Interviewer: The target is a putative Fis-like DNA-binding protein from Spiribacter: MEDESAPERASVGPIRACVHDTVTAYFQHLDGQASHDLHRMVIEQAEAPLLEVVMRECAGNQTRAAAALGINRGTLRKKLRQYGLED

The starting antibody Fv, numbered sequentially along each chain, is: VH: QVQLQESGPGLVKPSETLSLTCTVSGGSVSSSDYFWGWIRQPPGKGLEWIGSILLVVFTNYNPSLKSRVTISVDTSKNQFSLKMNSMTAADTAVYYCARARRPGDRGLFLVGLAYLDYWGQGTLVTVSS VL: QSALTQPPSVSGAPGQRVAISCTGSSANIGRRNNVHWYQQLPRTAPKLLIYGNSKRASGVPDRFSGSQSGTSASLVITGLQPEDEADYFCQSNERVTDPVVFGTGTKVTVL

The two are predicted to dock like this:
């Protein structure tokens, strides 16, 4: 017989909590309106800083950054252009 | 034709919190097309961007002010607000609210290319005992 | 915070041409369509004058024009009028995640 007293649930990781709380607050403030841009907005808010930091840590080396991100180098270059991070 | 009007106290004591509200008419603060921003100008000096808010919840702040600034939206009153903690004499300025236009029809939901197409009249906030 | 650099003042007689420079970097002014200009008449709020380097805002006379080359931008006023006496600010944005940055401001005096 195994008795486990669950501690107060620890917060989920910071990225998951941020997205959950932000989107929850968005719908609470939406006042009955729907937005058709929510997916793109949330993804761009996360993806831009991800690319910026990884590129800085890789000293601008796109081959190393693409490997670290787990994406194709051509895909990385397209995203960098989209976000204005090409320098 | 969008109009913006600042309201709030003209005098704030040192170390206290400034609270300003911008009332928007002729448009919606929850529109996905616009950021809603705060800018300040010390008397006789230049303009300093404080921060902006998009879609009620997506804030972007001037890094030098970020630790003391909160921008929020009240959709029921069609208003957005600025709170700035720990005011000092250096914070004495005219405070403006403004609408920032998102560039292009397929532009990013970031402040990247935004420009300020409508401004409020401004309200002087003096920090003194 | 770094600001975009503008001359503190320029002057001209009525009818003359004045130019106001705005100097930044490849990360802000050197990006596509990323320079905007505001006119601030005495004791008034700023007003959008030029956006996207060179496009005039609604109601702005065609004697106002903007341009961008390299890491600098320029606002030109031709046919200078007494009512053009004002402060002028350029604005750009650093990268997509960085803050809005204003220029240091230029006072235009009409002699």
């Amino acid at each position: 017989m195994e008795d486990e007293s669950a501690p107060e649930r620890a917060s989920v990781g910071p990225i998951r909590a941020c997205v959950h709380d932000t989107v929850t607050a968005y719908f609470q403030h939406l006042d009955g309106q729907a937005s058709h841009d929510l997916h793109r907005m949330v993804i761009e808010q996360a993806e831009a800083p991800l690319l910026e930091v990884v590129m800085r840590e890789c000293a601008g080396n796109q081959t190393r950054a693409a490997a670290a991100l787990g994406i194709n180098r051509g895909t990385l270059r397209k995203k960098l252009r989209q976000y204005g991070l090409e320098d | 034709q969008v109009q913006l009007q600042e309201s709030g106290p003209g005098l704030v004591k040192p170390s206290e919190t400034l609270s300003l509200t911008c009332t928007v008419s002729g448009g919606s603060v929850s529109s996905s097309d616009y950021f809603w921003g705060w800018i300040r100008q010390p008397p006789g000096k230049g303009l300093e961007w404080i921060g902006s808010i998009l879609l009620v919840v997506f804030t972007n702040y001037n890094p030098s002010l970020k630790s003391r600034v909160t921008i929020s939206v009240d959709t029921s009153k069609n208003q957005f607000s600025l709170k700035m903690n720990s005011m000092t004499a250096a914070d004495t300025a005219v405070y403006y609210c403004a609408r920032a236009r998102r560039p292009g029809d397929r532009g990013l939901f970031l402040v990247g290319l935004a420009y300020l197409d409508y401004w409020g009249q401004g309200t002087l906030v003096t920090v003194s005992s | 915070q770094s600001a975009l650099t503008q001359p503190p003042s320029v002057s001209g007689a009525p009818g003359q041409r004045v130019a106001i420079s705005c100097t930044g970097s490849s990360a802000n002014i050197g990006r596509r369509n990323n320079v905007h200009w505001y006119q601030q008449l005495p004791r008034t709020a700023p007003k959008l004058l030029i956006y996207g380097n060179s496009k005039r805002a609604s109601g702005v006379p065609d004697r106002f024009s903007g341009s961008q080359s390299g890491t600098s931008a320029s606002l030109v006023i031709t046919g200078l009028q007494p009512e053009d006496e004002a402060d002028y600010f350029c604005q750009s944005n650093e990268r997509v995640t960085d803050p809005v940055v204003f220029g240091t401001g230029t006072k235009v005096t009409v002699l």

Designer: Every structure and every shift in binding here is computed, not measured.

Interviewer: Does VH F58W make a stronger binder?

Designer: No, predicted binding is about the same. In CDR-H2, phenylalanine lies against target Thr22, Met41 and Gln45; tryptophan keeps Thr22 but trades the others for Val42. The larger ring seems only to redistribute contact, so the start remains the reference.

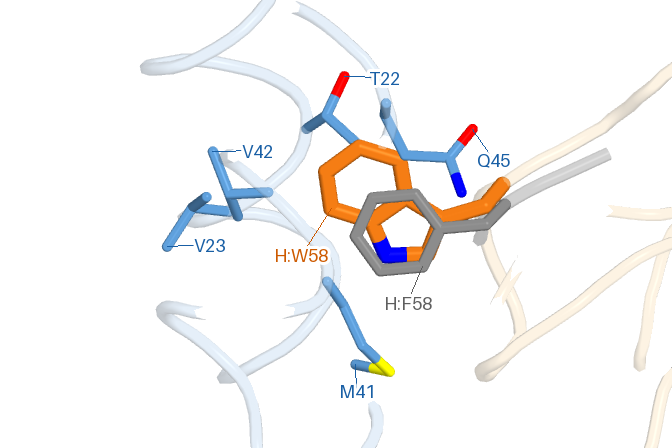
VH F58W near target Thr22, Met41, Val42 and Gln45, with the old side chain gray, the new one orange and target residues blue. Each close-up shows one of several predicted models, with close polar atoms joined by dashes; the discussion ignores those that don't recur across predictions.

Interviewer: Is VH G107L harmful or helpful?

Designer: Neither, by prediction. This CDR-H3 glycine grazes target Arg40, and leucine only brushes Arg40 and Glu44, charged partners with little to offer it. Glycine stays.

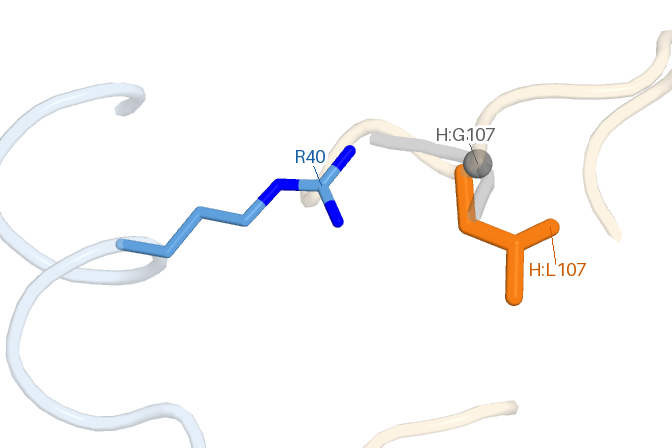
VH G107L beside target Arg40.

Interviewer: Would I regret ordering VH S32K and V57Y with VL T97I?

Designer: Probably; predicted binding worsens. In the reference, VH Ser32 skims target Asp37, VH Val57 nestles against target Thr22, Ala25 and Tyr26, and VL Thr97 hydrogen-bonds to target Glu52. The variant cannot be placed reliably, so its contacts explain nothing, and it is dropped.

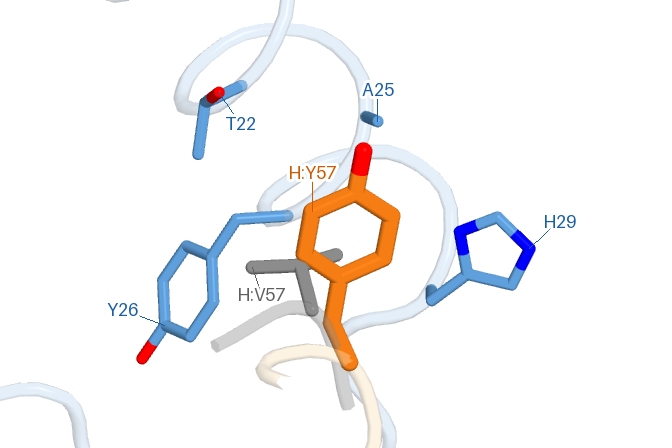
VH V57Y with target Thr22, Ala25, Tyr26 and His29.

Interviewer: Summarise what VH F109S does to binding.

Designer: It is predicted to be roughly unaltered. The CDR-H3 phenylalanine rests on target Asp37, Arg40 and Met41, with backbone hydrogen bonds to Glu44 and Gln45. With serine the pose shifts, and it merely grazes target Tyr83. The contacts don't explain why this costs so little. Phenylalanine stays.

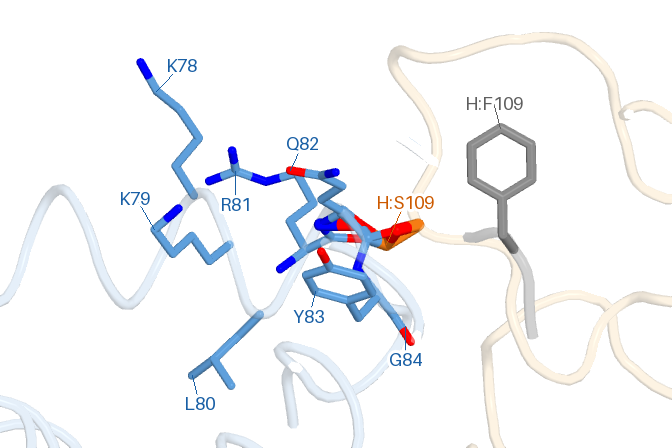
VH F109S near target Arg81, Gln82 and Tyr83, with the old binder laid onto the new pose.

Interviewer: Does VH V56T bind more strongly?

Designer: No, it is expected to bind about as well. Threonine resembles valine in shape and meets the same target residue, His29, which apparently tolerates a hydroxyl. The reference stands.

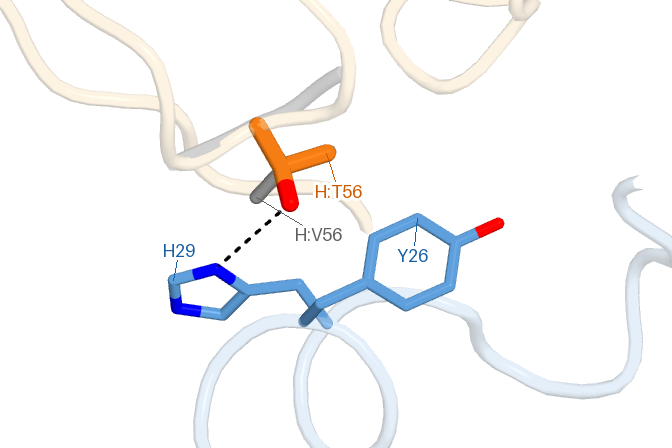
VH V56T beside target Tyr26 and His29.

Interviewer: Does VL D98G help or harm?

Designer: Neither, in the model. Neither residue makes lasting target contact from this CDR-L3 position. VH Ser30 gains a hydrogen bond to target Gln33 while VH Phe109 loses some contacts, perhaps an even trade. We keep aspartate.

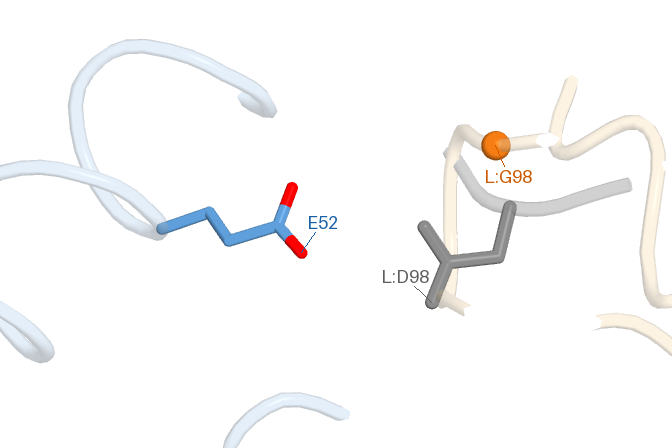
VL D98G near target Glu52.

Interviewer: Would I regret ordering VH L55A?

Designer: No, predicted binding improves greatly. The CDR-H2 leucine presses against target Tyr26 and Met41. Alanine retains Met41, and VH Ser32 now reaches that methionine too. I infer that leucine crowds this spot and a smaller side chain lets the loops settle. This becomes the reference.

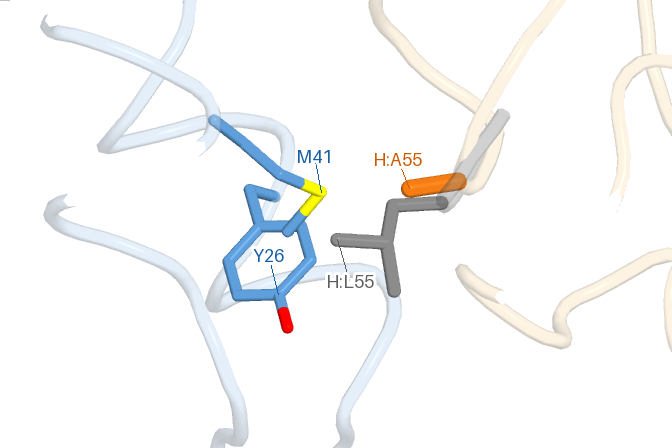
VH L55A with target Tyr26 and Met41.

Interviewer: What is the binding consequence of VH L108P with VL N93S?

Designer: Enhanced binding is predicted, and both carry forward. Leucine touches target Glu44 and Tyr83; proline keeps only Tyr83. VL position 93 has no steady contact either way. VH Ser32 gains a hydrogen bond to target Asp37, while VL Thr97 loses its bond to Glu52. Proline may stiffen CDR-H3 usefully, but neither change can take sole credit.

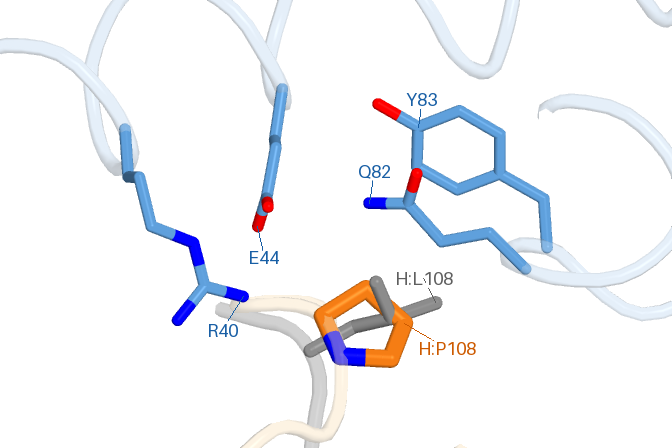
VH L108P among target Arg40, Glu44, Gln82 and Tyr83.

Interviewer: Do VH S30Y and R102N with VL R32L make a stronger binder?

Designer: No, a far weaker one is predicted. VH Tyr30 preserves serine's hydrogen bond to target Gln33, and VL Leu32 touches target Gly84 as arginine does. VH Asn102 removes a positive charge near target Arg40, which ought to ease repulsion. VL Val96 loses a backbone hydrogen bond to target Glu52, but the size of the drop is unexplained. None is kept.

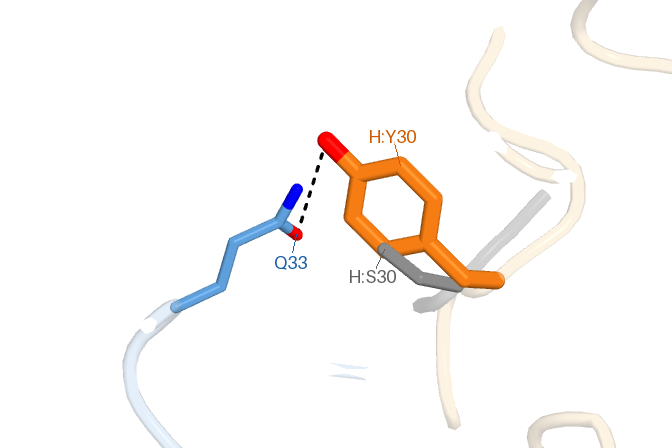
VH S30Y beside target Gln33.

Interviewer: Are VH S28Y and R102Y harmful or helpful?

Designer: Very harmful, according to the prediction. VH Ser28's hydrogen bond to target Gln33 disappears, and neither tyrosine finds a steady partner. VH Arg106 gains a salt bridge to target Asp37 but also sits near Arg40, so repulsion may simply move. The reference holds.

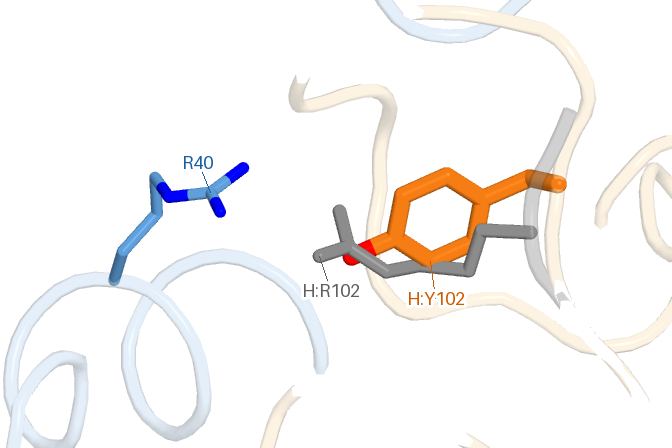
VH R102Y near target Arg40.

Interviewer: Would I regret VH L54I and V57T with VL R32T?

Designer: Probably; modelled binding gets much worse. VH Ile54 scarcely reaches target Met41, which leucine contacts well. VH Thr57 hydrogen-bonds to the target's Thr22 backbone and keeps Ala25, but loses Tyr26. VL Thr32 lets go of target Gly84. Poorer hydrophobic fit is a plausible cause, and all are discarded.

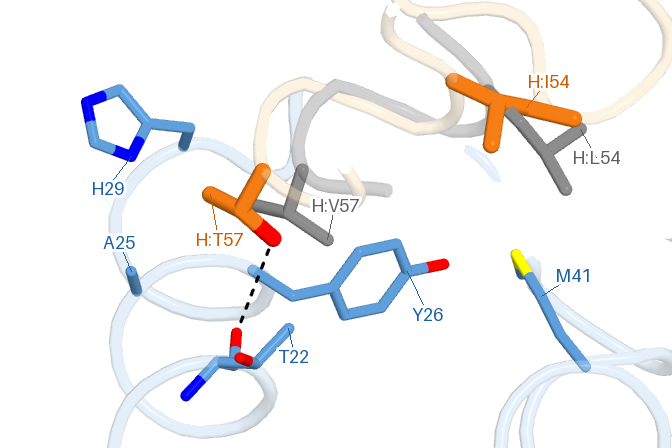
VH V57T and L54I with target Thr22, Ala25, Tyr26 and Met41.

Interviewer: Summarise the effect of VH L116F with VL E94N and P99G.

Designer: Binding is predicted to improve, giving a new reference. None of these positions steadily touches the target, before or after. Elsewhere, VH Leu110 gains contact with target Tyr83 and VL Arg95 with target Leu85, though other contacts lapse. The changes may act indirectly, by reshaping CDR-H3 and CDR-L3.

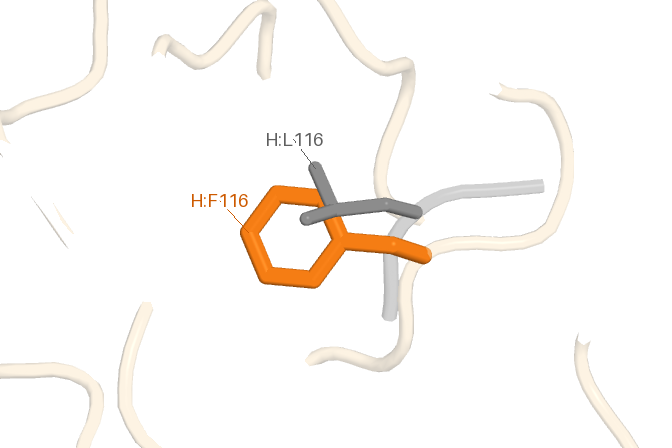
VH L116F, with no target residue close enough to be drawn.

Interviewer: Is the VH A55T, N60Y and P108L variant stronger?

Designer: No, it is predicted to be weaker. Thr55 meets target Tyr26 and Met41, as alanine does in this reference. Tyr60 turns a glancing contact with target Gln45 into a hydrogen bond, and Leu108 regains target Glu44. But VH Phe109 loses its backbone bond to Gln45, and VH Leu110 loses Tyr83. Added bulk may displace neighbours, so the reference stays.

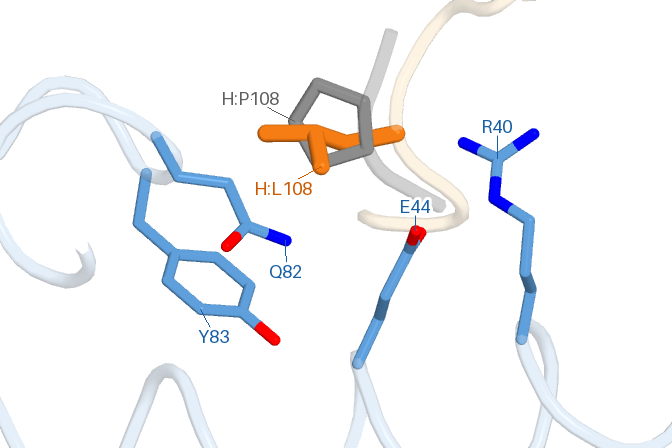
VH P108L among target Arg40, Glu44, Gln82 and Tyr83.

Interviewer: Do VH V57S, N60L and L110I help or harm?

Designer: They are predicted to harm binding badly. Ser57 loses target Thr22, Leu60 leaves target Gln45, and Ile110 keeps target Ala48 but loses Tyr83. Thinner coverage of these helical surfaces may be responsible. We keep none.

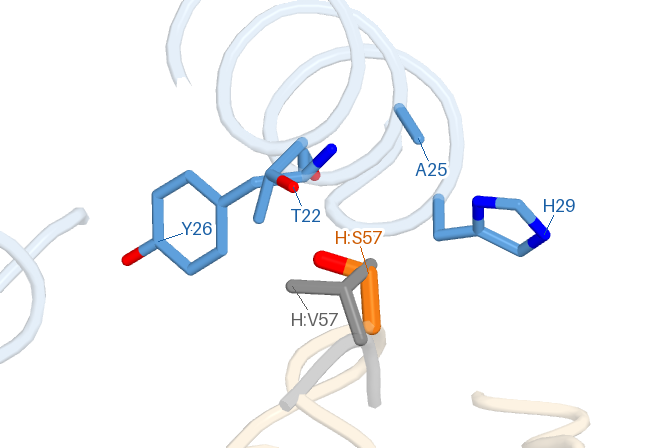
VH V57S with target Thr22, Ala25, Tyr26 and His29.

Interviewer: Would I regret VH R102Y and F109M with VL V96R?

Designer: Probably; expected binding falls sharply. VH Met109 reproduces phenylalanine's contacts, while VH Tyr102 again finds no partner. VL Arg96 touches target Glu52 as valine does, but brings positive charge near target Arg56. That repulsion or the loss of VH Arg102 could contribute. The reference is unchanged.

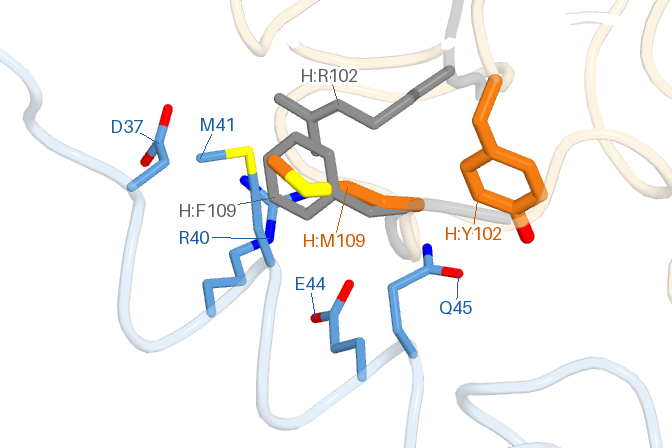
VH F109M and R102Y with target Asp37, Arg40, Met41, Glu44 and Gln45.

Interviewer: What do VH R106W and P108Q do to binding?

Designer: They greatly reduce it, by prediction. VH Arg106 and Gly107 hydrogen-bond through their backbones to target Arg40, and the variant loses those bonds. Trp106 lies instead against target Gln82, Tyr83 and Gly84, while Gln108 leaves Tyr83 for Arg40 and Glu44. The loop seems to rearrange unfavorably, so both are dropped.

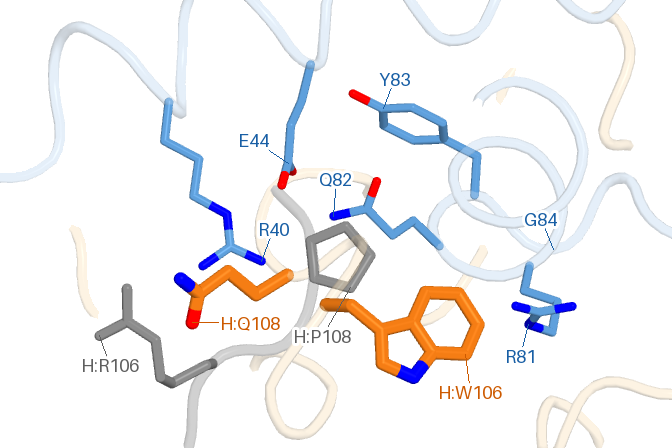
VH R106W and P108Q near target Arg40, Glu44, Gln82 and Tyr83, with the old binder laid onto the new pose.

Interviewer: Which design is best overall?

Designer: The one carrying VH L55A, L108P and L116F with VL N93S, E94N and P99G. It is predicted to bind far better than the start, with moderate confidence in its interface: VH: QVQLQESGPGLVKPSETLSLTCTVSGGSVSSSDYFWGWIRQPPGKGLEWIGSILAVVFTNYNPSLKSRVTISVDTSKNQFSLKMNSMTAADTAVYYCARARRPGDRGPFLVGLAYFDYWGQGTLVTVSS VL: QSALTQPPSVSGAPGQRVAISCTGSSANIGRRNNVHWYQQLPRTAPKLLIYGNSKRASGVPDRFSGSQSGTSASLVITGLQPEDEADYFCQSSNRVTDGVVFGTGTKVTVL

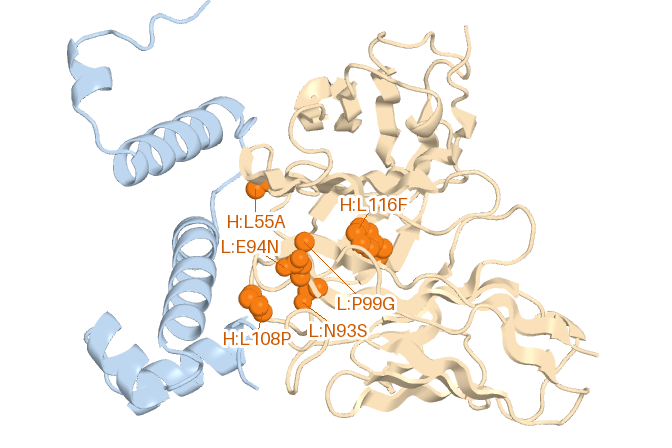
The final complex, with the target pale blue, the binder pale orange and side chains differing from the start as orange spheres.

Interviewer: What does this target want from a binder?

Designer: The predictions favor a close hydrophobic fit between CDR-H2 and target Thr22, Ala25, Tyr26 and Met41, using VH Leu54, Val57, Phe58 and a small residue at 55. Ala55 is the only gain traced to a single change.

In CDR-H3, they favor backbone hydrogen bonds to target Arg40, Glu44 and Gln45, with nonpolar VH Pro108 and Leu110 against target Tyr83. VH Phe109 makes broad contact yet appears replaceable. At the edges, VH Ser30 and Ser32 hydrogen-bond to target Gln33 and Asp37, and VL Arg32 and Arg95 pair with target Glu86 and Asp87.

They suggest avoiding bulk at VH 55, polar replacements for VH Val57, and removing VH Arg102 just because it sits near a like charge. Those last two warnings rest on combined changes, so they are less certain.